Nanobody changes against an Odoribacteraceae peptidase-domain protein

The starting design is a nanobody (VHH) modelled against a peptidase S24/S26A/S26B/S26C domain-containing protein from Odoribacteraceae. The structures and binding effects described here may be plausible, but all are computed and none is measured.

Target: MKTVSNLLLEEAIAVLQEGKNVSLYIRGNSMFPFLRDGKDILELCPPGDRALGRGDVVLFRYGGKLLLHRIIALRGEYFIMQGDGCWQNKEKAVRSDIFAILFAVRYPDGRIRHCQSFTWRFYSALWFHLRFIRRYVLAVLRRI

Starting binder: EVQLVESGGGLVQAGGSLRLSCVASGIISNLKDMAWYRQPPGNERDWVATIFYDNTFYADSVKGRFTVSRDNAKNTLYLQMNSLEPEDTATYYCWDVDKEIWGQGTLVTVSS

Predicted starting complex, target first:
């Protein structure tokens, strides 16, 4: 796990820094319920000159680890991130620590969801506003 | 009001090529995040390709054969379709990713 996963992620960053897109399977449940471990395919692209804002899902480095979490706030030159499946922990990073934006999610049945669509942005905003009850909502969603 | 109008569809033999156009009218403006979908007869719409700023993405079934591009001066999105197969027969739609607006569609029929 460690050697294969770390190598693949660092190779993905190198490809992204060359301006190219990367497709990855998600690992972990920090973005549940929007992204499911081992099932969903992440379509990542370099952010380029695109303005990053609240609701965007980004690949970034934090504490020596690579994480894929949602931007929930901007504070000066810092971006504040939190996983959708998390209700406590937050991360802080500068623009140079952000390597990619999630553009789309492909599902096992072949459907695709574009992360810039109104529907995606609407449910992302709703999830943000439900953050105060998130642990209870997640407990329910995980049982069904 | 914003409208998307596709054109360029028609009947073509397998192995042939077609170029589809999608012209945006009104204040749709930037054509930054646009996609092509297709609906085969009797089936649901399937994703074909997306252009996202300077990045392009393709469904596996069309990768290497289809190319999406745009001309912002003409407010037009293109889909160049090469090496067409009968399985490519469908009504092709352009779609504004941000506004979730569909065009009216243009029929492509690929004969064997």
């Amino acid at each position: 796990m460690k050697t294969v996963s770390n190598l693949l992620l660092e190779e993905a960053i190198a490809v992204l820094q060359e301006g190219k897109n990367v497709s990855l399977y998600i690992r972990g449940n920090s973005m549940f319920p929007f992204l499911r471990d081992g099932k969903d395919i992440l379509e990542l692209c370099p952010p380029g000159d695109r303005a990053l804002g609240r609701g965007d899902v980004v690949l970034f480095r934090y504490g020596g680890k690579l994480l894929l979490h949602r931007i929930i706030a901007l504070r000066g030159e810092y971006f504040i991130m939190q996983g959708d499946g998390c209700w406590q922990n937050k991360e802080k990073a500068v623009r140079s620590d952000i390597f990619a934006i999630l553009f789309a999610v492909r599902y096992p049945d072949g459907r695709i969801r574009h992360c810039q669509s109104f529907t995606w942005r609407f449910y992302s905003a709703l999830w943000f506003h439900l953050r105060f009850i998130r642990r209870y909502v997640l407990a329910v969603l995980r049982r069904i | 009001e914003v409208q998307l109008v596709e054109s360029g569809g028609g009947l073509v033999q397998a192995g042939g090529s077609l170029r589809l156009s999608c012209v945006a009218s009104g204040i749709i403006s930037n054509l930054k995040d646009m996609a092509w979908y297709r609906q085969p007869p009797g089936n649901e719409r399937d994703w074909v390709a997306t252009i996202f700023y300077d990045n392009t993405f393709y469904a596996d079934s069309v990768k290497g054969r289809f190319t999406v591009s745009r001309d912002n001066a003409k407010n037009t999105l293109y889909l160049q379709m090469n090496s067409l197969e009968p399985e490519d027969t469908a009504t092709y739609y352009c779609w504004d990713v941000d506004k979730e607006i569909w065009g009216q569609g243009t029929l492509v029929t690929v004969s064997s």

Numbering runs sequentially along each chain, not by an antibody scheme. The binder's CDR2 lies across the target's strands and nearby loops, with F52 against target C45, R50, F103 and Q116. CDR3 runs from target H114 to the helix holding F118, T119 and R121. CDR1 reaches target R50, and framework W47 rests on target I112. Each round changes the best design so far and is compared with it.

Round 1. Do N55Y in CDR2 and W95S in CDR3 together reduce binding to the target?

Result: Yes, predicted binding falls. Binder N55 originally rests on target N21, and W95 on target H114. The variant cannot be placed reliably, so new contacts are unknown. Trading a broad ring for serine could cost packing, but this round cannot separate the changes.

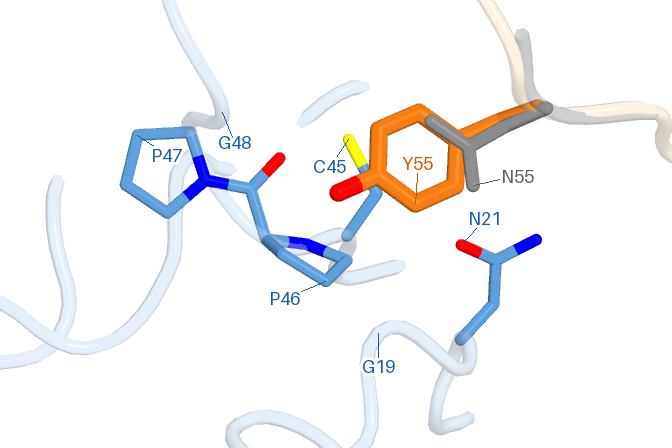
N55Y laid onto the earlier pose near target N21, C45 and P46, with the old side chain gray, the new one orange and target residues blue. Throughout, dashed lines are the polar contacts of just the one model drawn; the text follows the consensus of the predictions, so the two can differ.

Round 2. Should I prioritize D98Y with E100R, both in CDR3, when choosing binders to make?

Result: No, the pair is expected to bind worse. Binder D98 forms a salt bridge with target R121 and a backbone hydrogen bond with F118, while E100 hydrogen-bonds to target F118 and T119. Removing both acids may disturb this hold, though no dependable pose emerges.

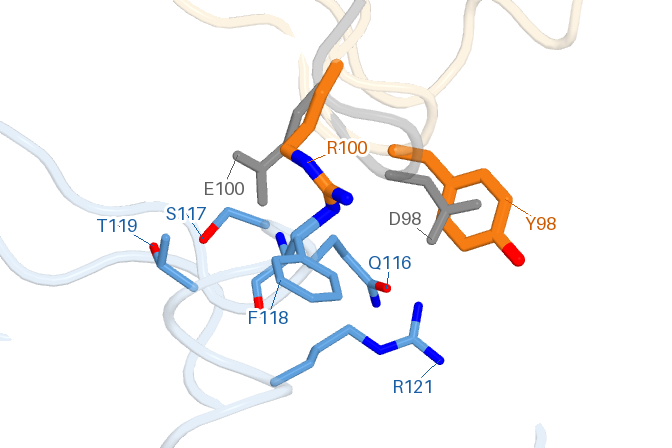
D98Y and E100R with target Q116, S117, F118, T119 and R121.

Round 3. Is N55Y alone enhancing, neutral or detrimental for affinity?

Result: Detrimental, as computed. Tyrosine replaces the small amide beside target N21, and the binder's placement becomes uncertain. The contacts do not explain the loss.

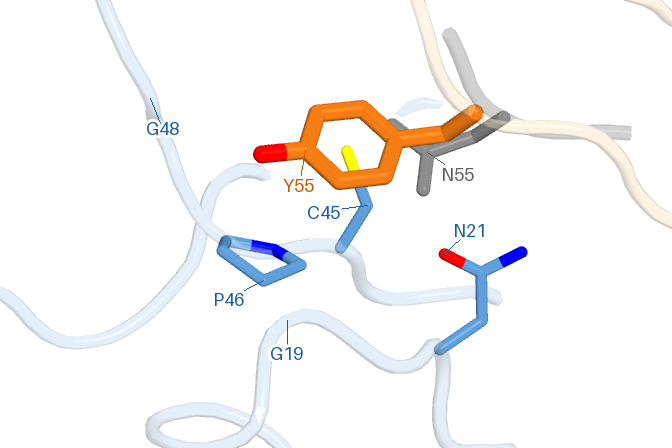
N55Y near target G19, N21, C45 and P46.

Round 4. Does E100Q hurt or help binding?

Result: It is predicted to hurt. Binder E100 lies against target S117 and F118, hydrogen-bonding to the F118 and T119 backbone and to T119 itself. Glutamine yields no trustworthy pose. Since it keeps the size but drops the charge, the carboxylate probably matters, as is common where a helix begins with exposed backbone NH groups.

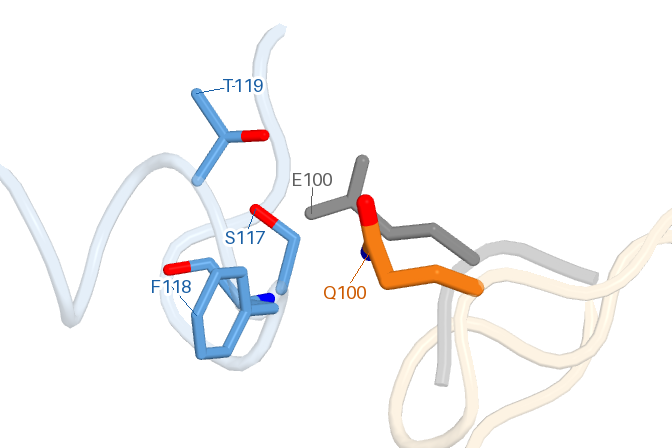
E100Q laid onto the earlier pose beside target S117, F118 and T119.

Round 5. Claim: F57K, in CDR2, beats the best design so far. Agree or disagree?

Result: Disagree; modelled binding is worse. Binder F57 sits against target N21 and F103, whereas the lysine variant finds no clear position. A charged tip may be unwelcome beside the target's nonpolar ring.

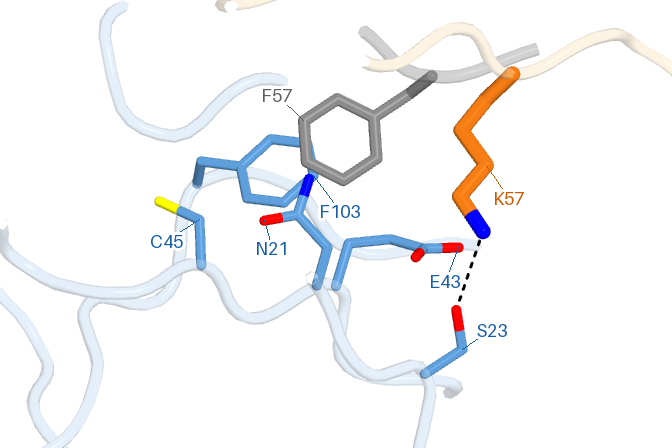
F57K near target N21, E43 and F103.

Round 6. If we swap in D33S, in CDR1, does the binder hold on any differently?

Result: Not really; predicted binding is about the same. Binder D33 forms a salt bridge with target R50, while serine only grazes target Q116. The bridge appears dispensable, but the change is not kept.

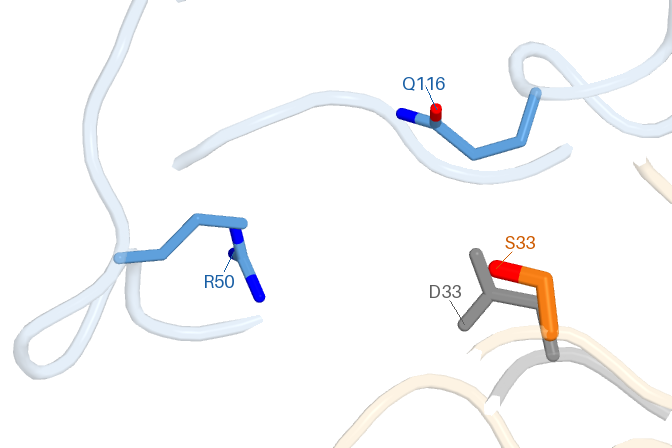
D33S with target R50 and Q116.

Round 7. Does F57Y reduce binding?

Result: Yes, by prediction. Only a hydroxyl is added to the ring that meets target N21 and F103, yet the pose becomes unreliable. As with lysine, a longer, polar-tipped side chain may fit badly here.

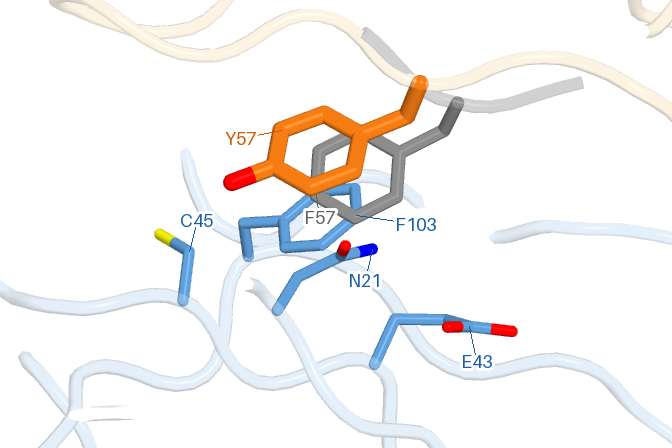
F57Y near target N21, E43, C45 and F103.

Round 8. Should I prioritize N55Y combined with D98E?

Result: Yes, computed binding rises, and this becomes the best design so far. Binder Y55 spreads over target K20, N21, C45 and P46, where asparagine met only N21. Binder E98 leans on target Q116, giving up the links to F118 and R121. Elsewhere, binder D33 moves from target R50 to Q116, and binder T50 leaves target F103.

N55Y alone is predicted to be worse, so D98E may allow a shift in seating that accommodates the ring. D98E is never tried alone, so the gain belongs to the pair.

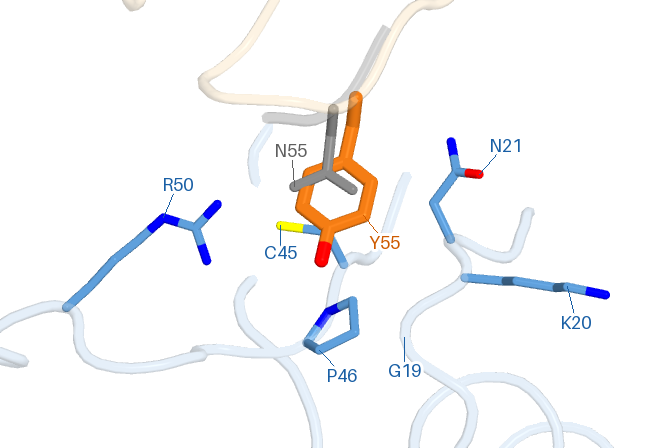
N55Y with target G19, K20, N21, C45, P46 and R50.

Round 9. How would you classify D33N: enhancing, neutral or detrimental?

Result: Enhancing, in the prediction, and it is carried forward. Binder D33 rests on target Q116, while asparagine only brushes it, and binder V97 also loses contact with Q116. These contacts do not explain the gain. With the salt bridge already gone, shedding an unpaired charge may help.

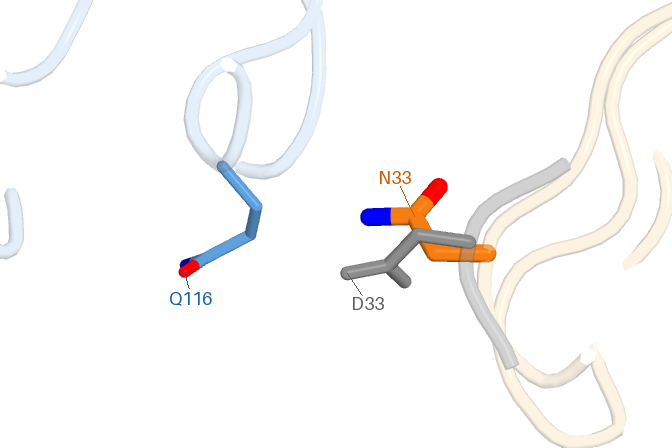
D33N beside target Q116.

Round 10. Does E100M hurt or help?

Result: It hurts modelled binding. Methionine still lies against target F118 and T119, but loses glutamate's hydrogen bonds and its contact with target S117. Nonpolar packing seems a poor substitute for those bonds.

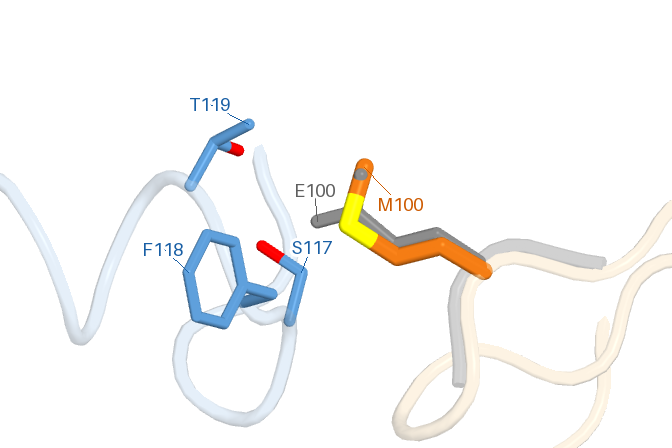
E100M with target S117, F118 and T119.

Round 11. Claim: E100R alone beats the best design so far. Agree or disagree?

Result: Disagree; it is expected to bind far worse. Arginine reverses the charge facing target F118 and T119, and no credible pose remains. A hydrogen-bond donor probably cannot replace an acceptor at this helix end.

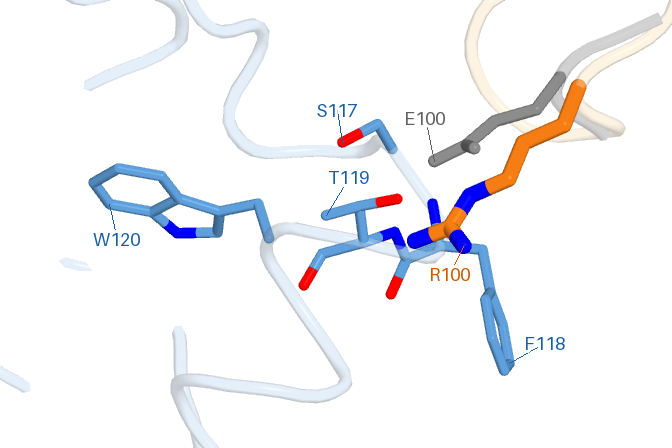
E100R laid onto the earlier pose near target S117, F118, T119 and W120.

Round 12. With N33H in CDR1 and T50Q in CDR2, does the binder hold on any differently?

Result: Yes, its predicted hold is far weaker. Binder N33 skims target Q116, and binder T50 sits against target H114 and hydrogen-bonds to it. The variant's position is unresolved. Both replacements are larger and could crowd the interface, but neither can be singled out.

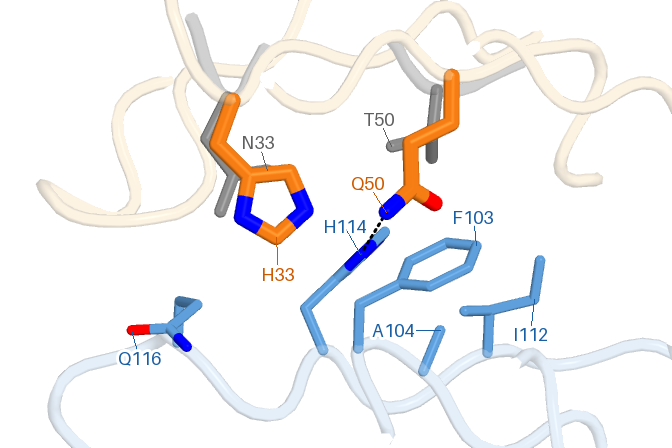
T50Q and N33H near target F103, I112, H114 and Q116.

Round 13. Does F52Y, in CDR2, reduce binding?

Result: No, computed binding holds about level. Tyrosine keeps phenylalanine's contacts with target C45, F103 and Q116 and also reaches target R50. The shared ring likely does the work, and F52 stays.

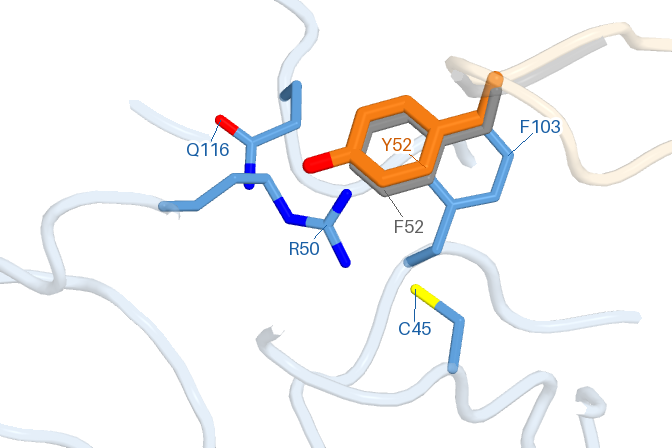
F52Y with target C45, R50, F103 and Q116.

Round 14. Should I prioritize Y55R?

Result: No, predicted binding drops sharply. In the best design so far, binder Y55 covers target K20, N21, C45 and P46 and hydrogen-bonds to the G19 backbone. Arginine gives no settled pose. It may miss the ring's flat packing, and its charge may be unwelcome near target K20.

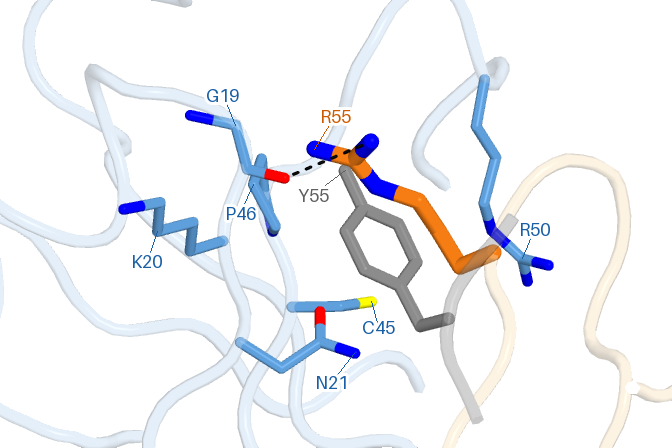
Y55R near target G19, K20, N21, C45 and P46.

Round 15. Is F57L enhancing, neutral or detrimental?

Result: It is modelled as enhancing and joins the best design so far. By this stage binder F57 lies against target E43, R106 and I112. Leucine keeps E43 and meets target F103 in place of the others. A compact nonpolar side chain may nestle better there, consistent with lysine and tyrosine faring worse, although those were tried on the starting design.

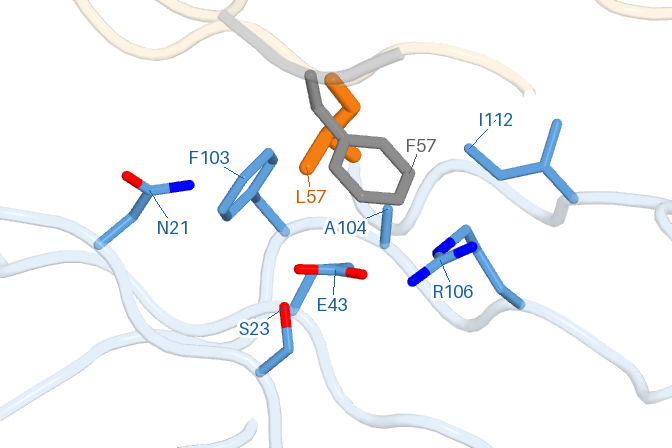
F57L with target E43, F103, R106 and I112.

Round 16. Do T50R and Y53F, both in CDR2, hurt or help?

Result: Together they are predicted to hurt greatly. Binder T50 hydrogen-bonds to target H114, and binder Y53 rests on target R50. The variant cannot be positioned with any assurance. As in round 12, enlarging T50 is a plausible cause, but the lost tyrosine hydroxyl could also matter.

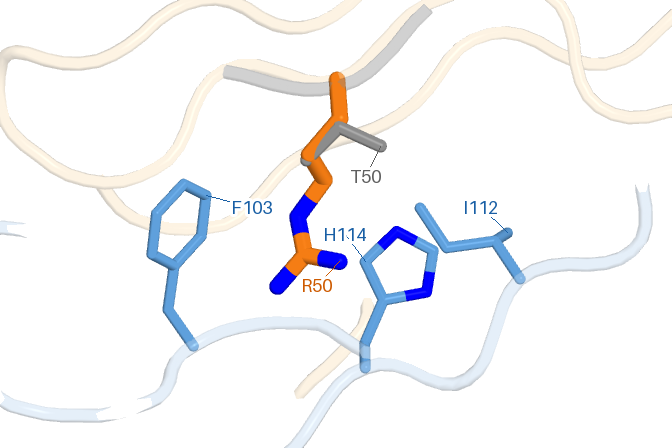
T50R laid onto the earlier pose near target F103, I112 and H114.

Round 17. Claim: I28N, in CDR1, beats the best design so far. Agree or disagree?

Result: Disagree; expected binding is about equal. Neither side chain makes lasting contact with the target, which probably explains the indifference. Binder I28 stays.

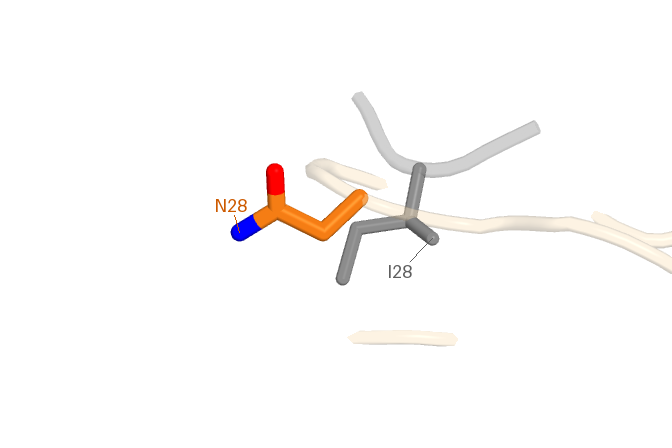
I28N, with no target residue close enough to be drawn.

Round 18. If we swap in Y55K and T56S, both in CDR2, does the hold change?

Result: Yes, the computed hold is much weaker. The changes remove binder Y55's ring from target K20, N21, C45 and P46 and trim T56, which only grazes target N21. No reliable pose results. The resemblance to Y55R points toward position 55, though T56S is not tested separately.

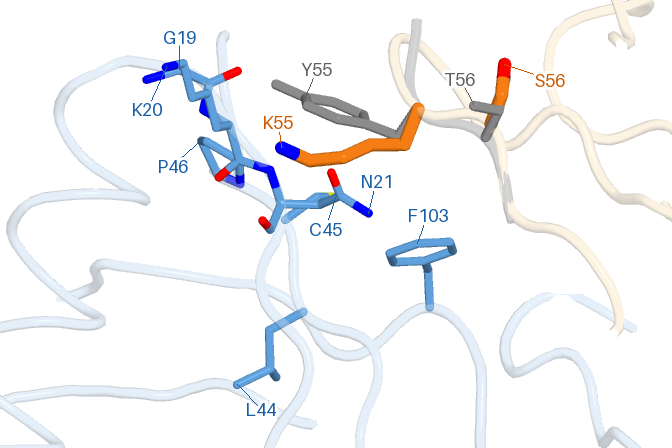
Y55K and T56S laid onto the earlier pose near target G19, K20, N21, C45 and P46.

The best design overall comes from round 15 and carries D33N, N55Y, F57L and D98E. It is predicted to bind far better than the start, with moderate confidence in its interface.

Final binder: EVQLVESGGGLVQAGGSLRLSCVASGIISNLKNMAWYRQPPGNERDWVATIFYDYTLYADSVKGRFTVSRDNAKNTLYLQMNSLEPEDTATYYCWDVEKEIWGQGTLVTVSS

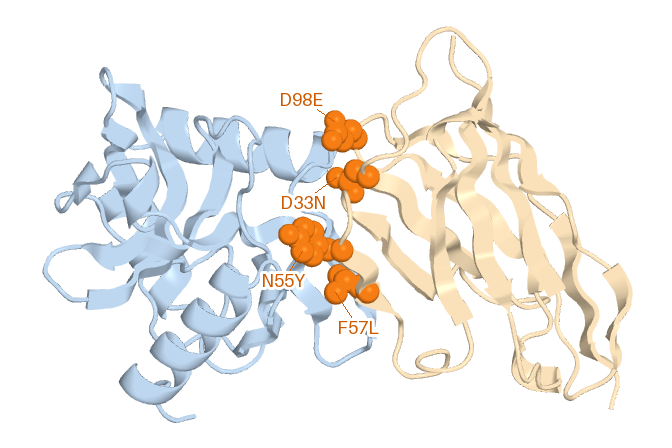
The whole final complex, with the target pale blue, the binder pale orange and side chains that differ from the start as orange spheres.

What does this target want from a binder? The predictions favor glutamate at binder position 100, hydrogen-bonding to target F118 and T119. They favor tyrosine at 55 over the target's loops, when paired with glutamate at 98, and compact, nonpolar leucine at 57 against target F103. Either phenylalanine or tyrosine serves at 52, and neutral asparagine is preferred to aspartate at 33 once the 55 and 98 changes are in place.

Binder T50 and W95 meet target H114 and look worth keeping, though they are only changed alongside other residues. Binder W47, Y53, V97 and D60, which forms a salt bridge with target R106, complete the modelled interface without being tested individually. The predictions argue against losing the acid at 100, placing a positive charge at 55 or a long polar side chain at 57, and, more tentatively, adding bulk at 50.